Target, an AGE family epimerase/isomerase from Bifidobacterium (possibly a single domain): MTAAYAPEAYVFGSPENHDLLEAESNELLHFGHRFPAPNGGSTWLDDRGNPDPSHGIQTWITCRMAHVYTLGAIHGEPDAEELVDKALDGLRGPLHDDVNGGWYPSITADGTPEAGKVCYTHAFVILAATSATLIGRPGATELLADALDTANAHFW

Starting binder, a 65-residue minibinder: MGFFEELVDELLNASDEEQEEAIARIREKVKNKLREKNPDLSDEEIEEFTDLIVESVKLRVEILK

Modelled complex:
Amino acid sequence: MTAAYAPEAYVFGSPENHDLLEAESNELLHFGHRFPAPNGGSTWLDDRGNPDPSHGIQTWITCRMAHVYTLGAIHGEPDAEELVDKALDGLRGPLHDDVNGGWYPSITADGTPEAGKVCYTHAFVILAATSATLIGRPGATELLADALDTANAHFW
Amino acid sequence: MGFFEELVDELLNASDEEQEEAIARIREKVKNKLREKNPDLSDEEIEEFTDLIVESVKLRVEILK
């Protein structure tokens, strides 16, 4: 049985925009569960939710997955907390610059951090860490403190 | 106090009646800061990133309650 999903239902500015945003979040929960890379963080996912490791791991996608699966955990989705933990593994590991502080935008497939740290990336790390803290995940409060310090001091 | 703490304080100190207005002010502050710090973002990216950042402010308020 082929379960192909295409997210073409979203209509920007429609009267049911609120319901469509809820439906989009539910679709991400279903679609994104295969996001984790082996050392944490999120790869790109193709149109069918299959990981594409050729793009490495991406900080903003990782952070969005931490938030999405936090919502999943609150709504009782099984294994959602484990998926949040996998996103945090990326943010506390390969995506973090342990030498200079802050977060790379991505790590390439061959393991090379993308040069140039970006202001909005650090806001996404705050979102991810806040979400994980809300549901009590290990390491989340430390990540949040670091993300706030870094964003406020260097990027925002 | 840093930028994000100021936003959280603003929403945390807003009354229930003031919540929508506080969120609107916070939203405008975030959009203005994103444009300042990230001049190459499209208007669509600005709106999307603003929504997510405001969400993080709301969640931090929930943690502090």

The site was a largely helical, hydrophobic surface, including target Tyr120, Ala123, Phe124, Leu127, Thr130 and Leu134. The binder's third helix lay along it, while its first and second helices approached target Asn152 and Trp156. All structures and outcomes here were computed, by predicting each complex and evaluating its interface, and none was measured.

## Mutant 1: N38L and L59A

The N38L, L59A mutant came out far behind the starting design in the prediction. The binder's loop residue Asn38 had rested on target Cys119, and its third-helix Leu59 on target Ser131. No reliable pose emerged, so the cost of removing a polar loop group could not be separated from that of shortening a hydrophobic side chain.

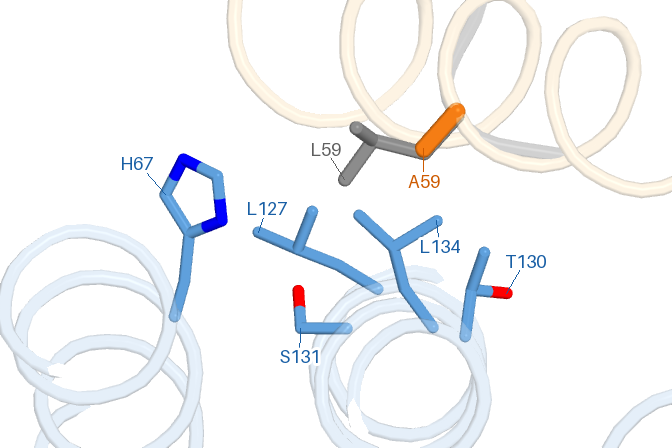
L59A, overlaid on the earlier pose near target Thr130, Ser131 and Leu134, with the old side chain gray, the new one orange and target residues blue. Each close-up shows one of several predicted models, with close polar atoms joined by dashes; only those that persist from model to model count as bonds in the text.

## Mutant 2: G2D and L59I

With G2D and L59I, the prediction put the mutant ahead, and it became the current lead. Binder Asp2 packed against target Asn152, which glycine had only grazed. Binder Ile59 traded target Ser131 for Thr130 and Leu134, plausibly better company for a branched hydrocarbon. Either replacement could have supplied the gain.

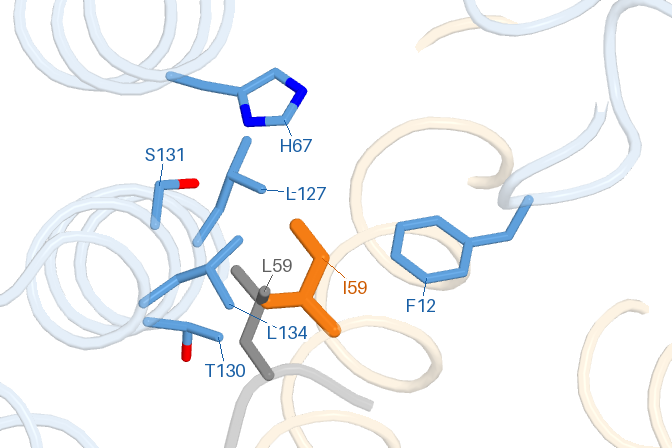
L59I beside target Thr130, Ser131 and Leu134.

## Mutant 3: E5R and K58R

Combining E5R with K58R left the mutant behind the current lead. Binder Glu5 had brushed target Leu148 and Asn152, and binder Lys58 target Val11, but neither arginine found a lasting partner. Binder Phe49 also lost target Trp60, perhaps outweighing a new hydrogen bond from binder Asp2 to target Asn152.

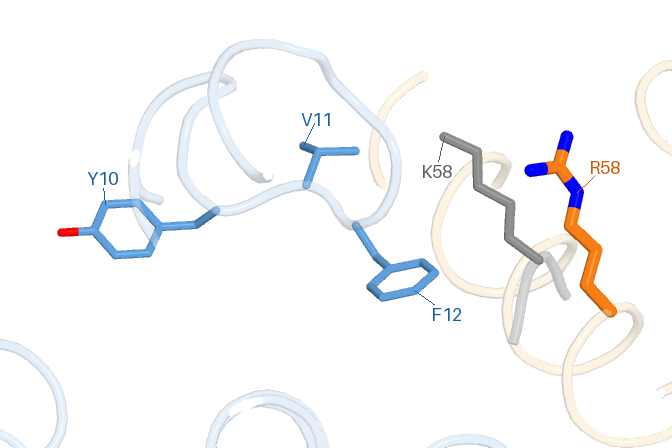
K58R near target Tyr10, Val11 and Phe12.

## Mutant 4: F4L and I63L

F4L with I63L fell far behind in the prediction. In the first helix, binder Phe4 had nestled among target Ala123, Ile126, Ala151 and Trp156, while binder Ile63 covered target Thr133 and Leu134. The mutant could not be placed with confidence. Leucine may have been too small to stand in for the ring, although I63L could also have contributed.

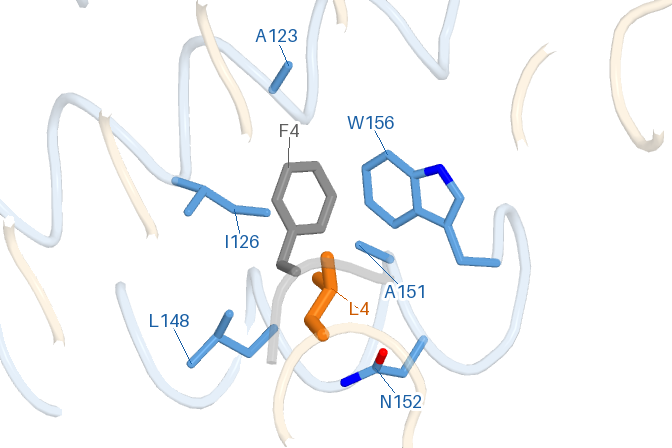
F4L among target Ala123, Ile126, Ala151 and Trp156.

## Mutant 5: L41P and E55D

The L41P, E55D mutant came out about level and was not kept. Proline in the binder's loop gave up leucine's contact with target Tyr120, and binder residue 55 exchanged a glancing contact with target His67 for one with Leu127. As the pose shifted, binder Lys37 reached target Trp156, possibly offsetting the losses.

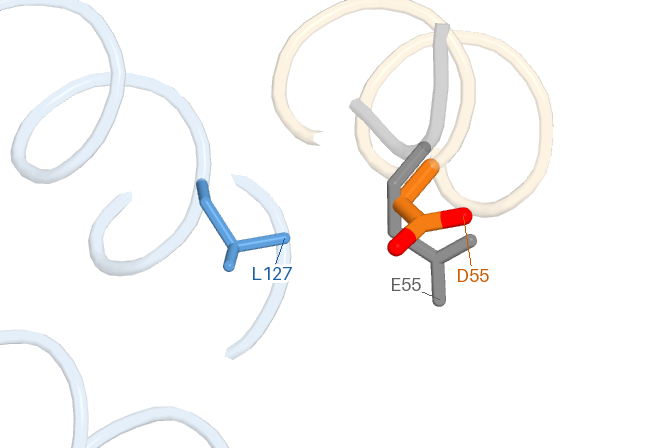
E55D near target Leu127, with the old binder overlaid on the new pose.

## Mutant 6: E5K and L52F

E5K and L52F together put the mutant far behind. Binder Lys5 made no stable contact. In the third helix, binder Leu52 had fitted against target Phe124 and Leu127, whereas phenylalanine lay on Tyr120, Ala123 and Phe124. The binder moved and lost contacts with target Asn152, suggesting that the ring may have been accommodated at the first helix's expense.

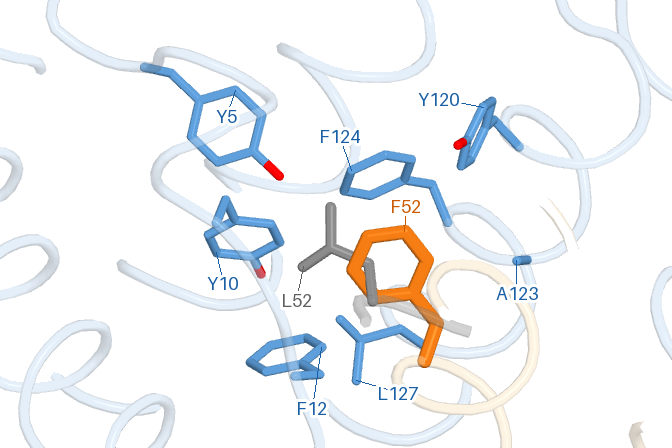
L52F with target Tyr120, Ala123, Phe124 and Leu127.

## Mutant 7: E5K and K33Q

Paired with K33Q, E5K again came out far behind. Binder Gln33, in the second helix, kept lysine's packing on target Trp156 and added a hydrogen bond to its backbone. However, binder Lys5 remained unpartnered, and in the shifted pose binder Phe4 left target Ala123 and Ala151. The repetition cast suspicion on a positive charge at position 5.

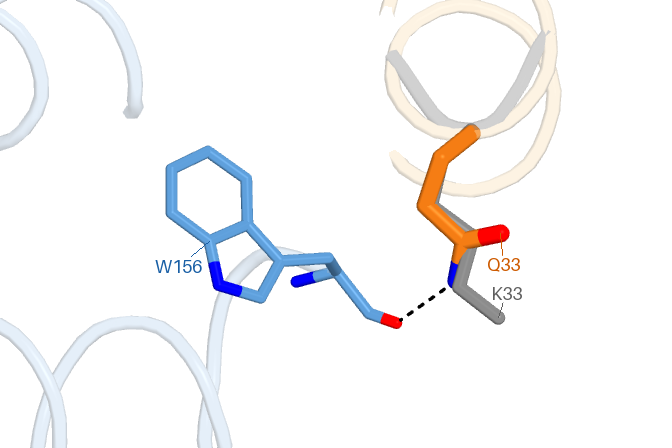
K33Q beside target Trp156, with the old binder overlaid on the new pose.

## Mutant 8: V30I and E62W

V30I plus E62W made little difference to the prediction, and the current lead stayed. Binder Ile30, like valine, only skimmed target Trp156. Binder Trp62 just reached target Leu134, where glutamate had made no regular contact, so the extra hydrophobic surface probably went largely unused.

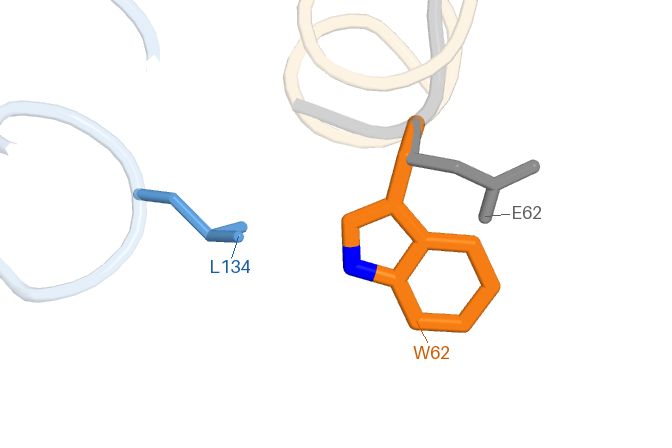
E62W near target Leu134, with the old binder overlaid on the new pose.

## Mutant 9: E5D and I59F

The mutant carrying E5D and I59F finished behind. Binder Asp5 preserved glutamate's charge and faint contacts. Binder Phe59 kept target Leu134 and exchanged Thr130 for His67, Leu71 and Ser131. This broader packing did not explain the setback.

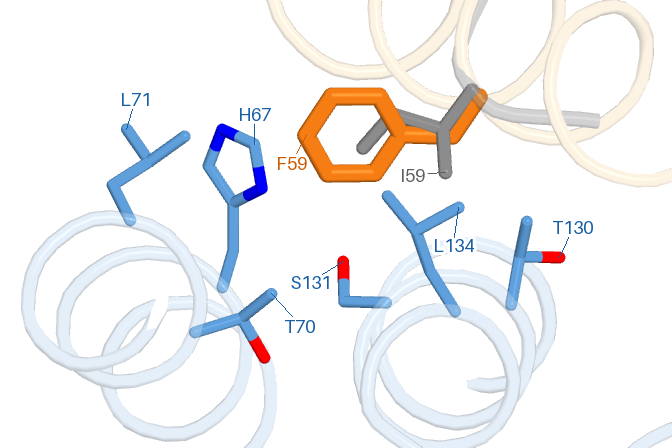
I59F among target His67, Leu71, Ser131 and Leu134, with the old binder overlaid.

## Mutant 10: S56L and E62V

The prediction placed S56L with E62V far behind, with no dependable pose. Binder Ser56 had sat against target Leu127, while binder Glu62 had been free of steady contacts. Crowding by leucine at position 56 was therefore a likely cause, though valine also favors helices less than glutamate does.

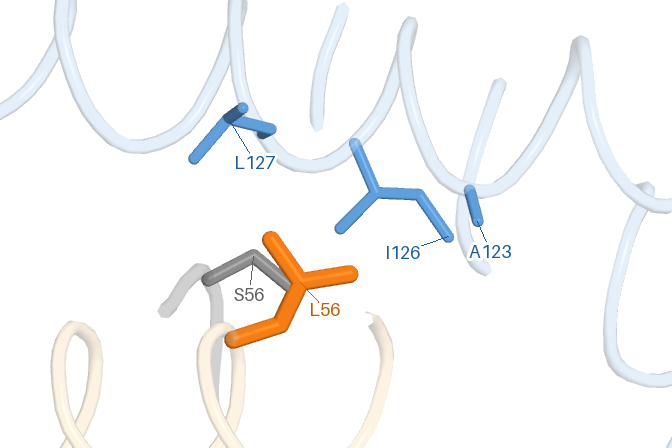
S56L facing target Ala123, Ile126 and Leu127.

## Mutant 11: R60Q and E62L

R60Q and E62L brought the mutant out ahead, making it the current lead. Binder Gln60 retained arginine's contact with target Thr130 but released Leu148. In a shifted pose, binder Leu62 packed on target Pro7 and Tyr10, and binder Glu55 hydrogen-bonded to that tyrosine. Removing a charge beside a hydrophobic surface and adding a nonpolar contact could both have helped.

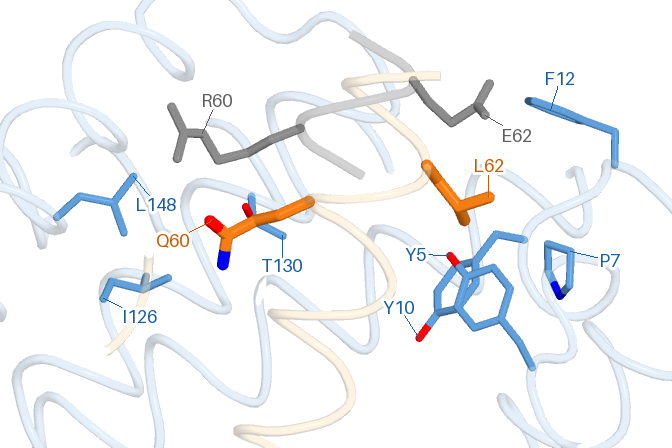
R60Q and E62L with target Pro7, Tyr10, Thr130 and Leu148.

## Mutant 12: D2G and L41A

Introducing D2G and L41A set the mutant behind in the prediction. Binder Gly2 scarcely reached target Asn152, and binder Ala41 lost leucine's hold on target Tyr120. The binder shifted, breaking the backbone hydrogen bonds from its Phe3 and Phe4 to target Asn152. This was consistent with a role for binder Asp2, without isolating it.

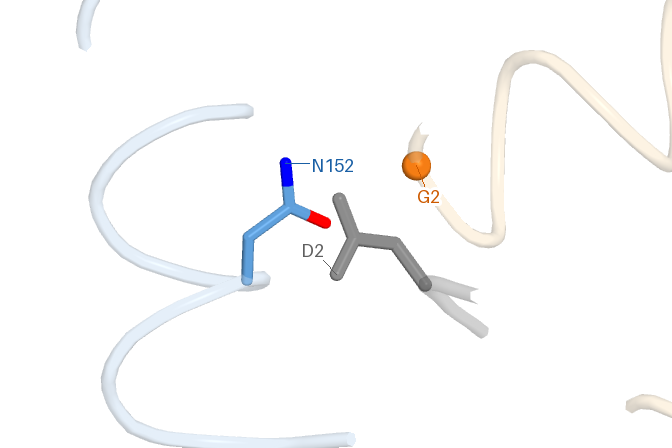
D2G beside target Asn152.

## Mutant 13: Q19V and K58L

The Q19V, K58L mutant trailed far behind. Binder Gln19 and Lys58 had both packed on target Tyr5, and neither replacement did. The pose changed and contacts with target Tyr10 were lost too, so the longer polar side chains may have helped hold the target's N-terminal segment.

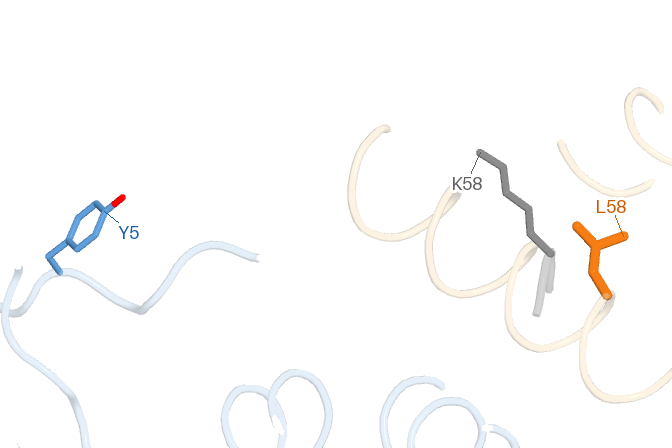
K58L near target Tyr5.

## Mutant 14: F3K and L52F

F3K combined with L52F came out far behind. Binder Lys3 still lay on target Trp156 but lacked phenylalanine's backbone hydrogen bond to target Asn152. Binder Phe52 kept target Phe124 and Leu127, swapping Arg64 for Ala123. As in mutant 6, a ring at position 52 accompanied a shifted pose and lost first-helix contacts.

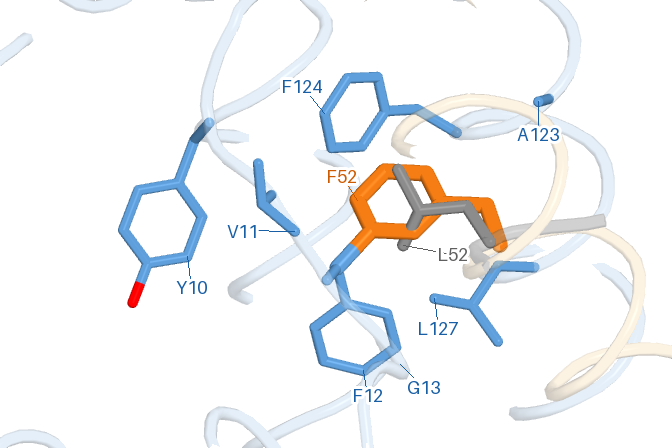
L52F against target Ala123, Phe124 and Leu127, with the old binder overlaid.

## Mutant 15: E48F and I59T

With E48F and I59T, the mutant ended far behind the current lead. Binder Phe48 reached target Phe124 and removed a close approach of like charges with target Glu27, but forfeited a salt bridge to target Arg64. The smaller, polar binder Thr59 kept target Thr130 and Leu134 but lost Tyr10 as the pose moved. Either loss might have mattered.

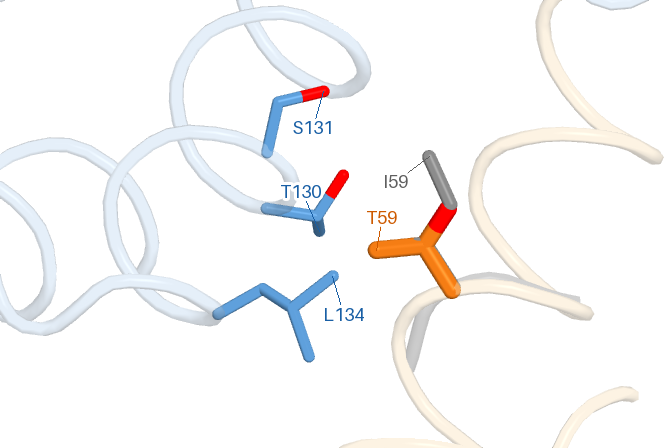
I59T beside target Thr130, Ser131 and Leu134, with the old binder overlaid.

## Mutant 16: F3I and I23Y

The prediction left F3I with I23Y far behind. Binder Ile3 stayed on target Trp156 without the backbone hydrogen bond to target Asn152, and binder Tyr23 lost isoleucine's packing on target Tyr5. Binder Phe4 also slipped off target Ala151 and Trp156. Together with mutant 14, this suggested that binder Phe3 helped seat the first helix.

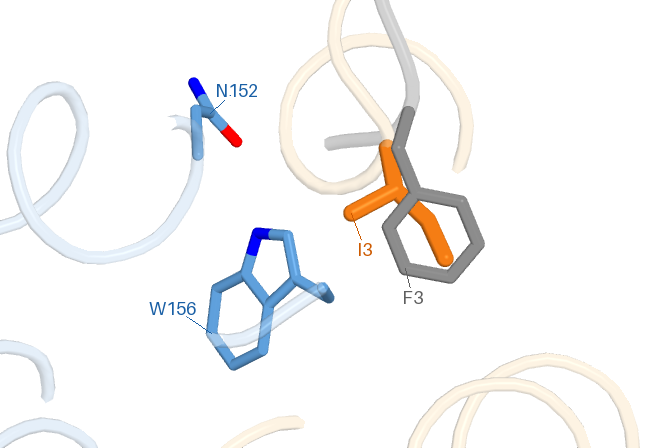
F3I near target Asn152 and Trp156, with the old binder overlaid.

## Mutant 17: F4W and V30I

F4W with V30I came out ahead and became the current lead. Binder Trp4 kept target Ile126 and gained Leu148, giving up Ala123, Ala151, Asn152 and Trp156. In the new pose, binder Lys37 packed on target Phe155 and Trp156, and binder Asn38 hydrogen-bonded to the backbone of target Phe155. Binder Ile30 made no steady contact, so the larger ring was the likelier cause. Similar shifts had accompanied setbacks, however, so the contacts explained the gain only partly.

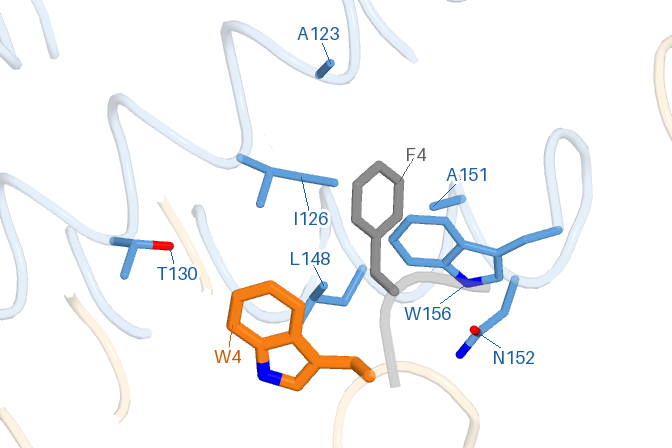
F4W with target Ile126, Leu148, Asn152 and Trp156.

## Mutant 18: N38W and F49L

The N38W, F49L mutant drew roughly even and was set aside. Binder Trp38 preserved the hydrogen bond to the backbone of target Phe155 and added packing on target Cys119 and Phe155. Binder Leu49 kept target Cys119 but exchanged Ala123 and Trp156 for Tyr120. Gains and losses may have cancelled.

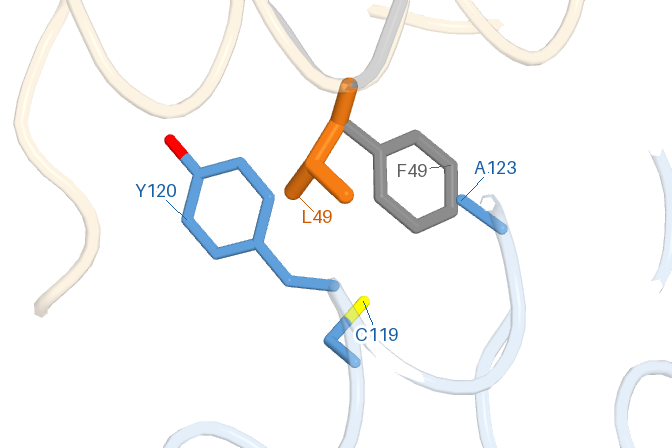
F49L beside target Cys119, Tyr120 and Ala123, with the old binder overlaid.

## Mutant 19: F49Q and E55N

F49Q and E55N left the prediction essentially unchanged, and neither was retained. Binder Gln49 lay on target Cys119 and Tyr120, as leucine had, while binder Asn55 loosened glutamate's contact with target Leu127. Position 49 apparently did not require a ring, perhaps because binder Trp4 now reached target Trp156.

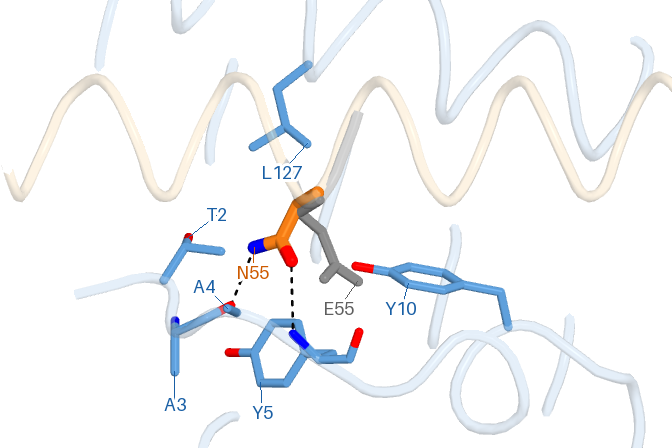
E55N near target Tyr10 and Leu127, with the old binder overlaid.

## The resulting design

Mutant 17 was the best overall, carrying G2D, F4W, V30I, L59I, R60Q and E62L. It came out far ahead of the starting design, with a confidently predicted interface.

Final sequence: MDFWEELVDELLNASDEEQEEAIARIREKIKNKLREKNPDLSDEEIEEFTDLIVESVKIQVLILK

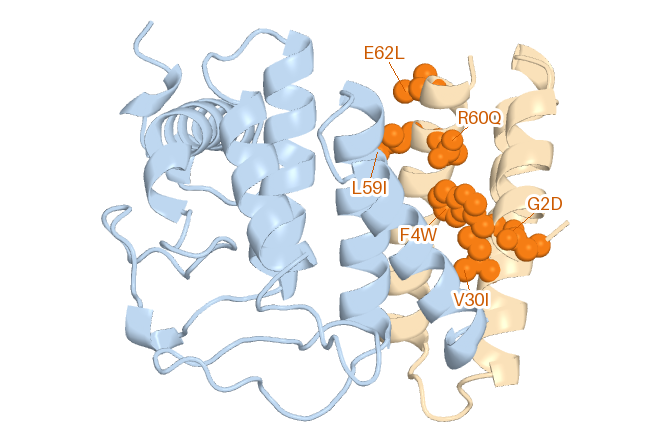
The final complex, with the target pale blue, the binder pale orange and side chains that differed from the start as orange spheres.

The predictions favored aromatic residues at the start of the binder's first helix, with Phe3 on target Trp156 and Trp4 on target Ile126 and Leu148. They also favored an aliphatic third-helix face, in which binder Leu52, Ile53, Ile59 and Ile63 covered the target from Tyr120 to Leu134, with the small binder Ser56 hydrogen-bonded to the backbone of target Leu127. Binder Lys33, Lys37 and Asn38 enclosed target Phe155 and Trp156. Uncharged residues at binder positions 60 and 62 were favored together, while positions 49 and 55 tolerated some variation.

The predictions argued against positive charge at binder position 5, removing the ring at 3 or 4, adding bulk at 52 or 56, and putting alanine, threonine or phenylalanine at 59. Because replacements always came in pairs, each of these preferences remained an inference.